# Side-chain changes in an antibody Fv modelled against a rice thioredoxin domain

Target, the thioredoxin domain of 5'-adenylylsulfate reductase-like 2 from Oryza sativa subsp. japonica: GDAAPVCTRPSAAEAIVGSPEACRSPLRRPLGVTEGDDAILARAVNLLHANKEDFAAVLFYASWCPFSQECRLRFEKLACIFPTIRHLAIEESTVRLRTRYRYGIHGYPTLFLINSTVRVRYHGPRTVKSLAAFYNDVSG

Starting antibody Fv: VH: DVQLQESGPSLVKPSQTLSLTCSVTGDSISDNQWSWIRKFPGNRLEYMGFVDYDGNTYYNPSLKSRISITRDTSKNQYYLDLNSVTTEDTATYYCANRAGPYWGQGTLVTVSA VL: DIVLTQSPATLSVTPGNSVSLSCRASQSIYLSLHWYQQKSHESPRLLIKYRSQRLSGIPSRFSGSGSGTDFTLSINSVETEDFGMYFCQQVFSLVRTFGGGTKLEIK

Here is the predicted structure of the unmutated complex.
Amino acid sequence: GDAAPVCTRPSAAEAIVGSPEACRSPLRRPLGVTEGDDAILARAVNLLHANKEDFAAVLFYASWCPFSQECRLRFEKLACIFPTIRHLAIEESTVRLRTRYRYGIHGYPTLFLINSTVRVRYHGPRTVKSLAAFYNDVSG
Amino acid sequence: DVQLQESGPSLVKPSQTLSLTCSVTGDSISDNQWSWIRKFPGNRLEYMGFVDYDGNTYYNPSLKSRISITRDTSKNQYYLDLNSVTTEDTATYYCANRAGPYWGQGTLVTVSA
Amino acid sequence: DIVLTQSPATLSVTPGNSVSLSCRASQSIYLSLHWYQQKSHESPRLLIKYRSQRLSGIPSRFSGSGSGTDFTLSINSVETEDFGMYFCQQVFSLVRTFGGGTKLEIK
């Protein structure tokens, strides 16, 4: 399929806000997604390296980017489907440039599944079905 | 330990340019994005604009013809210039990182004849 | 332009009681709302990001809720150090905007 579109720089164009479907989870933690920053990301990576957690899903997104906002909503659904995977959403304004380089972030959204040894970037369509397949393929 | 400090004149005459400096320690200014915010008498906050990693600037439309934000990565400083000020520009001016947890102490700038 | 309307403008409370501060956005901003506190002669202090994520060092009596257009900051058992101004900020659009503020004062 076609590569999903990304935002590389802020623009005057604004996304059309649809009626996004959020996961209706009974969990006390709303939808299981944590809004993070560089510090929260570093702590999550340390837990993976210490083998205290198996996987984390990390979504780098931009609040000004319509593709990011749509992906953010689907990420919430994935957190409900895969509650054993920590889900971190990291808005671009909280990311230091060195982290952007370390993760090779050239546009938004950018999604990774990370374990103690590897970091797998997602390149496919941003449907819940395709993302869930990716999670299953990477995490087994 | 990121610290931000505003500096500049506390009194500016109408029609002149208000110029402020933000000095940053504990972080490289090229590693982050930086904003200017002001607080008017009466406790109204206004986000003025920011500069990104590449030096690109994004301004509040209400100020876009008058505002300039620049930076000097070698001095680890960034700057606000606000042209053609009036008494309505009297405010406390803050520098802050764009994400919001780090703020300077603020500097009151009064515009009066 | 995303306009944030805070209410009430002033809220008088006896320490120990609980309060709720309202912020309403002119369009859906999903979860993209921050809450700041500003005491006299201090810089704004970020309390809560993205509706509900308390920053490190912020007491648990502060909590945020809501989504879309209607947001609430709750303070359980207000303490004397909590008095001051509270601002919401939308972080949905590139150029952010603040609400007009709520002054929390001793009754």

The site centred on target residues E91 to R100, a stretch that begins acidic and ends basic. The heavy chain met target R96 and R98 with aspartates and target E92 with an arginine. The light chain covered the neighbouring target loops bearing E35, D37, S63 and W64, and the helix around Q69. Numbering is sequential along each chain rather than by an antibody convention.

None of these antibodies was made or assayed; all structures and effects on binding were computed.

## 1. Light-chain V91->S

This CDR-L3 mutant was a better predicted binder than the starting Fv and became the running best. Backbone hydrogen bonds from light-chain positions 91 and 92 to target S63 both disappeared, and the smaller, polar serine only grazed that residue. These losses did not explain the gain.

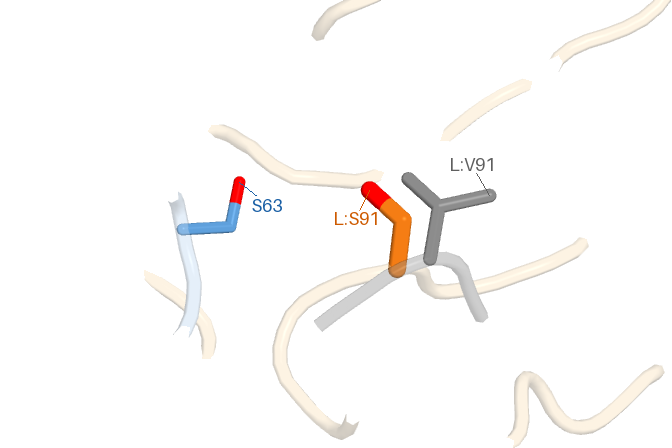
Light-chain V91->S beside target S63, with the old side chain gray, the new one orange and the target blue. The close-ups each come from a single predicted structure, whose polar contacts are dashed; some don't hold up in repeat predictions, and the text doesn't count them.

## 2. Light-chain S52->A

Computed binding stayed about level, and serine was retained. Neither residue at this CDR-L2 position made a lasting contact with the target, so the hydroxyl probably contributed little. Elsewhere, light-chain F92 stopped resting against target Q69.

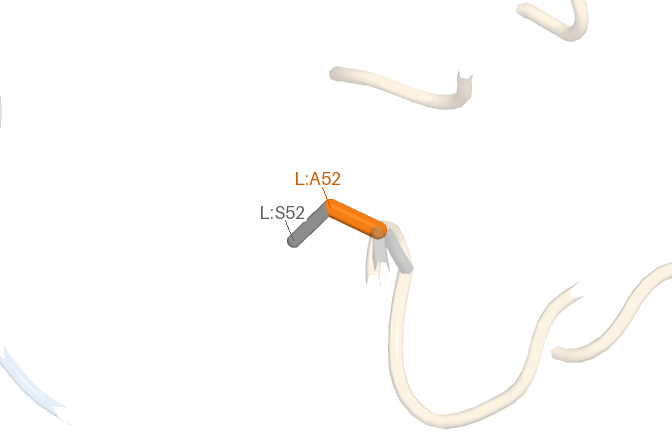
Light-chain S52->A, with the old binder overlaid on the new pose and no target residue near enough to draw.

## 3. Light-chain Q53->A + F92->R + L94->R

The calculation favored this mutant, and all three changes were carried forward. In CDR-L2, alanine gave up the glutamine's hydrogen bond to the backbone of target E35. In CDR-L3, R92 exchanged the phenylalanine's packing against target V17 and Q69 for a main-chain hydrogen bond with target W64. Light-chain R94 stayed against W64 but lost the leucine's contacts with target P10 and E14. Heavy-chain D54 also gained a salt bridge to target R100. The new polar contacts may have helped, but no single change could be credited.

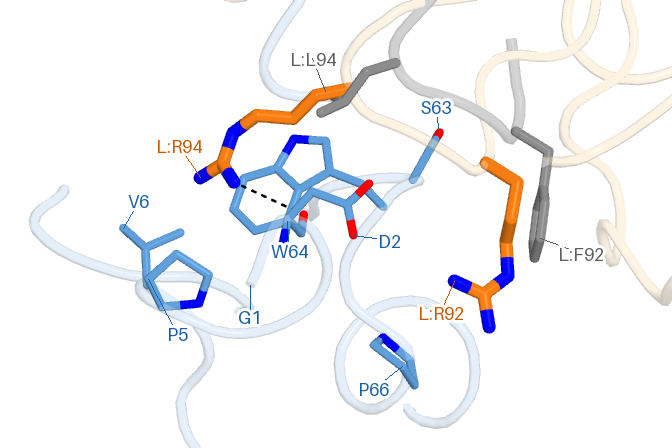
Light-chain F92->R + L94->R near target S63, W64, P66 and several N-terminal residues.

## 4. Heavy-chain D31->E

With this CDR-H1 change, the Fv was predicted to bind more tightly and became the running best. Like aspartate, glutamate lay against target R96 and R98, hydrogen-bonded to the backbone of L97 and R98, and formed a salt bridge with R98. The salt bridge to R96 was lost, as was the packing of heavy-chain Y53 against that arginine. The longer side chain might have placed its carboxylate better, although the contacts alone did not show why it helped.

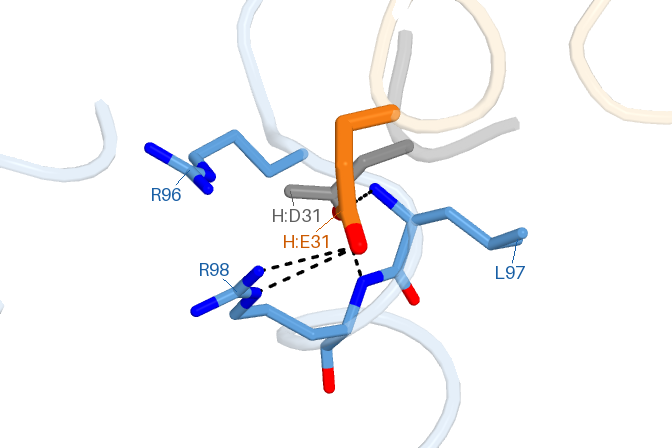
Heavy-chain D31->E with target R96, L97 and R98.

## 5. Light-chain S93->Y

The change made little difference to predicted binding and was not kept. Serine at this CDR-L3 position had only brushed target W64, and the much larger tyrosine did no more.

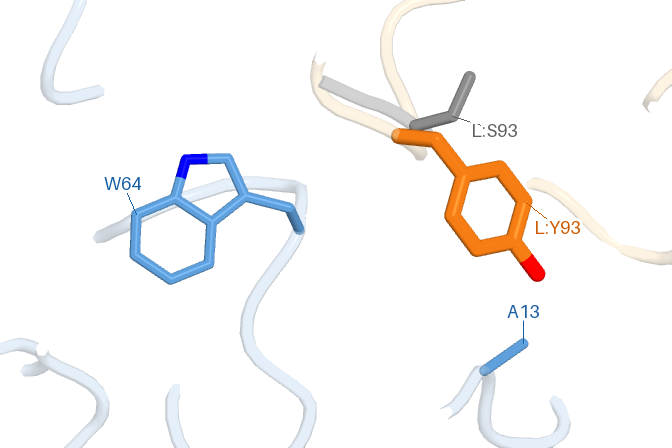
Light-chain S93->Y near target A13 and W64, with the old binder overlaid on the new pose.

## 6. Heavy-chain D27->E + light-chain S32->G + light-chain S93->G

This mutant was neither favored nor disfavored by the calculation, so the running best stood. Heavy-chain E27 preserved the CDR-H1 salt bridge to target R96. The glycines, in CDR-L1 and CDR-L3, lost only marginal contacts with target S63, Q69 and W64. The pose shifted, and light-chain Y50 gained a hydrogen bond to target S93 and contact with T94, without net benefit.

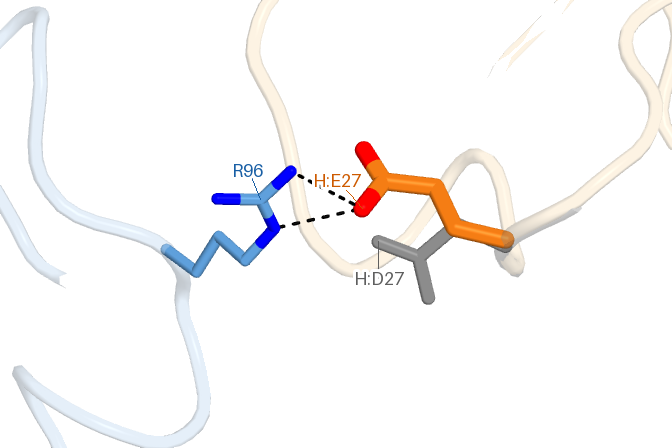
Heavy-chain D27->E beside target R96, with the old binder overlaid on the new pose.

## 7. Heavy-chain A99->S

Predicted binding was essentially unchanged, and alanine stayed. Both small CDR-H3 residues sat against target S93 and T94, and serine added a hydrogen bond to the S93 backbone. That bond may merely have repaid the cost of removing water from the hydroxyl.

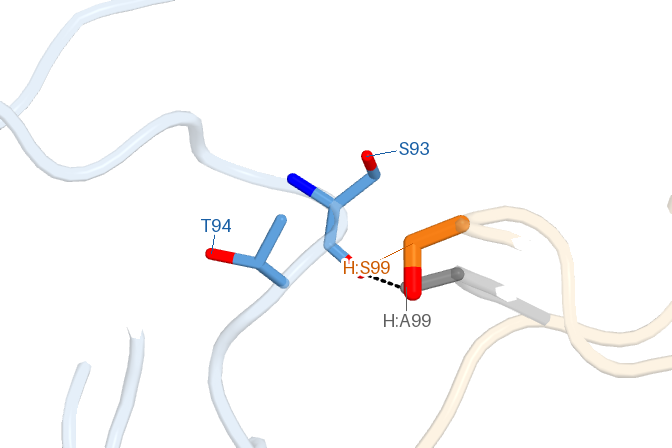
Heavy-chain A99->S with target S93 and T94.

## 8. Light-chain S32->A + K49->F + Y50->F

The mutant was expected to bind about as well as the running best and was set aside. Framework position 49 traded a salt bridge with target D37 for packing against G36. In CDR-L2, F50 lost the tyrosine's hydrogen bond to target E91, but lay against E35, E91 and now S63. Light-chain A32 remained peripheral, while light-chain Y30 gained a hydrogen bond to target E76. Gains and losses may have cancelled.

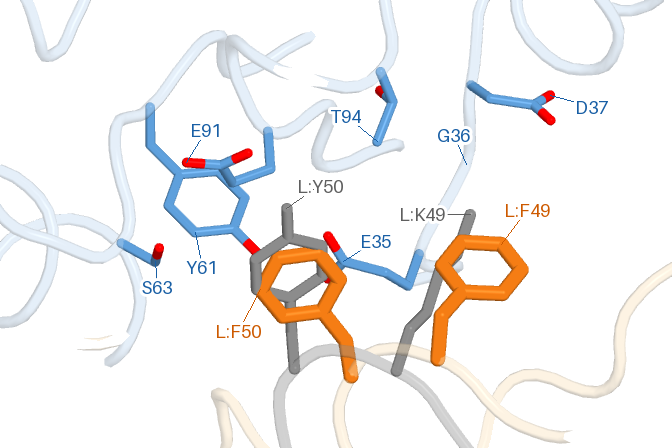
Light-chain K49->F + Y50->F near target E35, G36, D37, S63 and E91.

## 9. Heavy-chain E31->Y

Computed binding went down sharply, and glutamate was retained. Tyrosine kept the main-chain hydrogen bond with target L97 and rested against R96 and L97, but lost the R98 salt bridge and the side-chain hydrogen bonds to the target backbone. Heavy-chain Y53 regained contact with target R96. Packing apparently could not replace a carboxylate suited to both a positive charge and backbone amides.

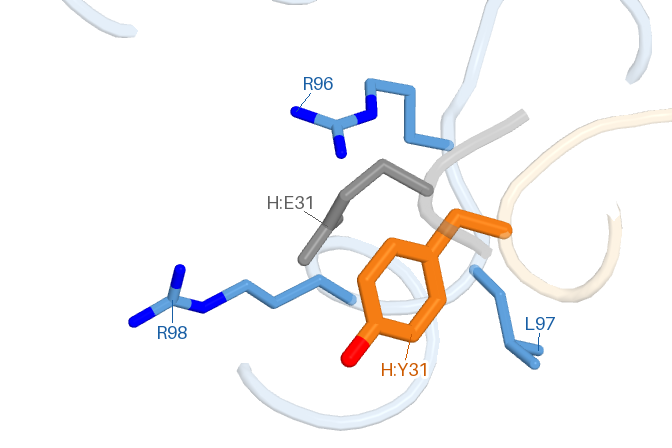
Heavy-chain E31->Y with target R96, L97 and R98.

## 10. Light-chain L31->F + Y50->F

This pair gave a better predicted binder, which became the running best. In CDR-L1, leucine had scarcely reached target R72 and E76, whereas phenylalanine lay against the helical residues R72 and L73. Light-chain F50 again lost the hydrogen bond to target E91, keeping its packing against E35 and E91 and adding T94. Broader ring contact plausibly helped. Y50->F had also appeared in the neutral mutant 8, but neither change was examined alone.

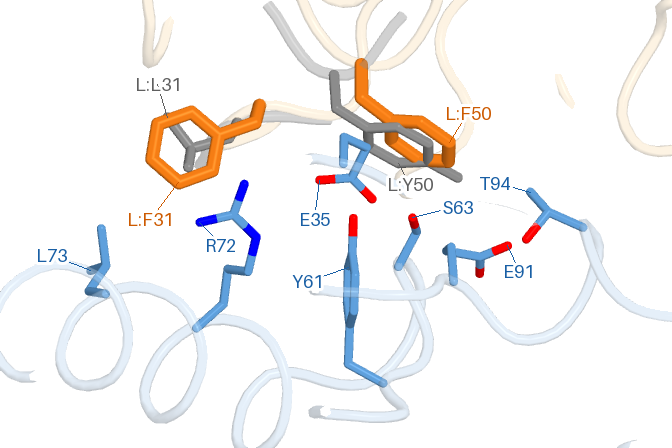
Light-chain L31->F + Y50->F near target E35, R72, L73, E91 and T94.

## 11. Heavy-chain E31->Y

Repeated on the updated running best, this change was predicted to weaken binding and was dropped. Tyrosine again lost every contact with target R98 and the side-chain hydrogen bond to the L97 backbone, while heavy-chain Y53 settled against target R96. The preference for an acid thus held with both light chains.

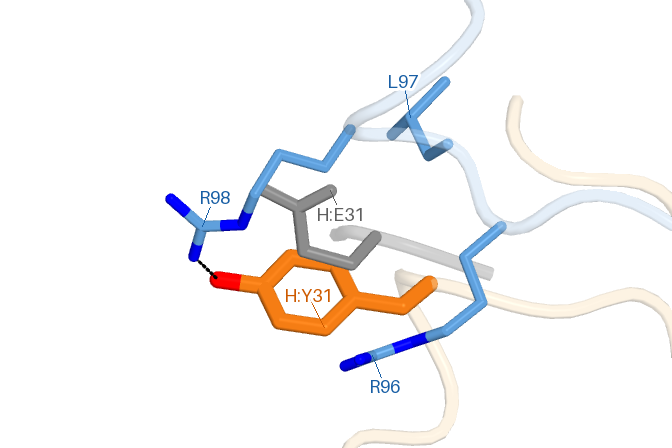
Heavy-chain E31->Y beside target R96, L97 and R98.

## 12. Heavy-chain E31->P + Y53->K

The calculation strongly disfavored this mutant, and neither change was kept. Proline held the main-chain bond with target L97 but lacked the carboxylate's interactions. In CDR-H2, lysine preserved hydrogen bonds to the backbone of target E92 and V95 and added an E92 salt bridge, but left R100. Light-chain contacts rearranged too, with bonds to target D37 and S93 lost. Removal of the acid probably contributed, as in mutants 9 and 11; the lysine's share was unresolved.

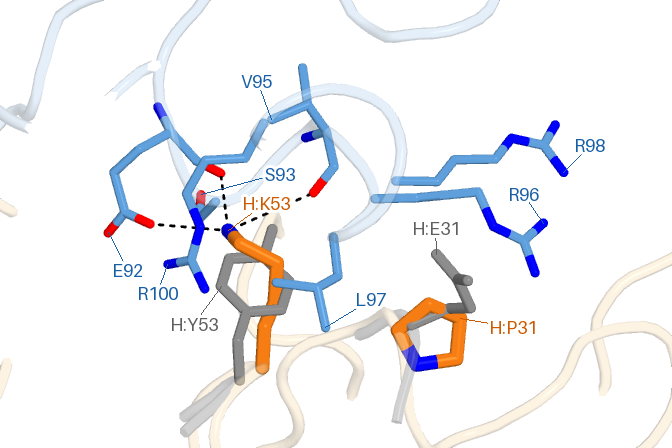
Heavy-chain E31->P + Y53->K near target E92, V95, R96, L97, R98 and R100.

## 13. Light-chain R92->F

Restoring the starting residue left computed binding about the same, so arginine remained. Its contacts had by now become glancing, whereas phenylalanine packed against target W64, P66 and Q69. Heavy-chain E31 also gained a salt bridge to target R96, and light-chain Y30 engaged target E70. Why these additions brought no benefit was unclear, but arginine appeared dispensable in this background.

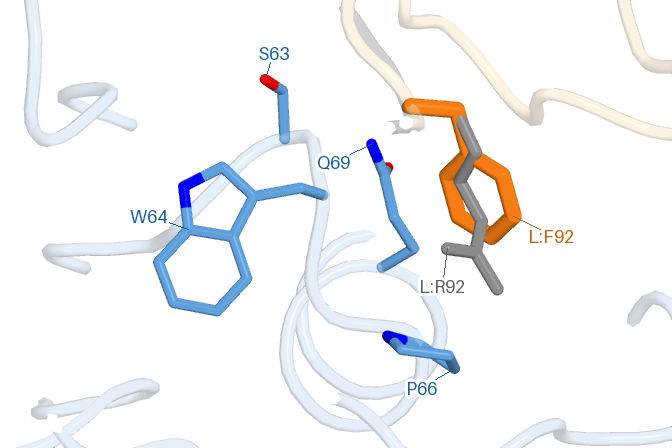
Light-chain R92->F near target S63, W64, P66 and Q69, with the old binder overlaid on the new pose.

## 14. Heavy-chain D27->L + heavy-chain E31->Y + light-chain F50->L

This mutant was expected to be a much weaker binder and was discarded. Heavy-chain L27 touched target R96 without pairing with its charge, and heavy-chain Y31 kept only the main-chain bond with target L97. Light-chain L50 lost target T94, and light-chain S32 lost its hydrogen bond to target Q69. A few contacts formed elsewhere, but the loss of both CDR-H1 salt bridges probably outweighed them.

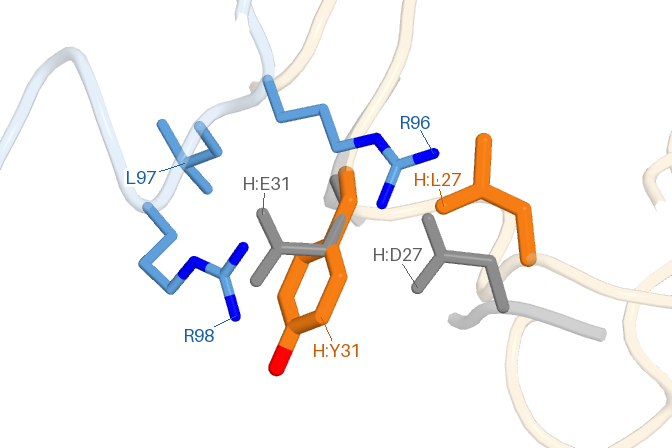
Heavy-chain D27->L + E31->Y with target R96, L97 and R98.

## The resulting design and the target's preferences

The best design overall was mutant 10: VH: DVQLQESGPSLVKPSQTLSLTCSVTGDSISENQWSWIRKFPGNRLEYMGFVDYDGNTYYNPSLKSRISITRDTSKNQYYLDLNSVTTEDTATYYCANRAGPYWGQGTLVTVSA VL: DIVLTQSPATLSVTPGNSVSLSCRASQSIYFSLHWYQQKSHESPRLLIKFRSARLSGIPSRFSGSGSGTDFTLSINSVETEDFGMYFCQQSRSRVRTFGGGTKLEIK

It carried heavy-chain D31->E and light-chain L31->F + Y50->F + Q53->A + V91->S + F92->R + L94->R, and was a far better predicted binder than the starting Fv.

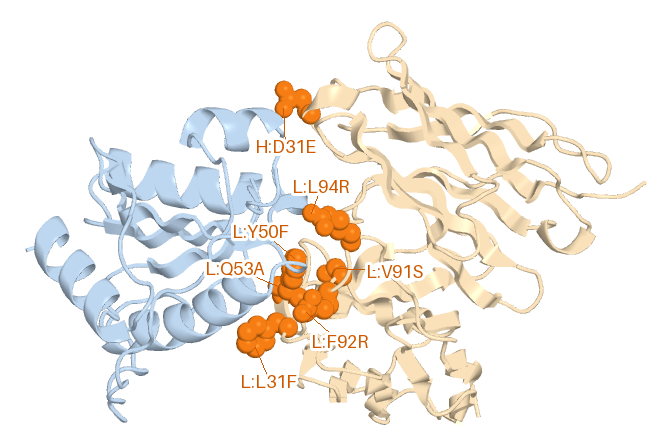
The whole final complex, with the target pale blue, the binder pale orange and the side chains that differ from the start as orange spheres.

The predictions favored acidic heavy-chain residues facing the target's arginines: D27 at R96, D54 at R100 and, most clearly, E31 at R98 and the adjoining backbone. Heavy-chain Q33, Y53 and R98 supplied polar partners for target E92, and alanine or serine fitted at heavy-chain position 99.

On the light chain, the calculation favored serine at 91 and, as a pair, phenylalanines at 31 and 50, against the target's R72 helix and its E35, E91 and T94 surface. Light-chain A53, R92 and R94 were favored as a group, although phenylalanine later served equally well at 92.

The changes to avoid were those that removed the acid at heavy-chain position 31, since every such mutant lowered computed binding. Changes at the peripheral light-chain positions 52 and 93 offered no predicted gain.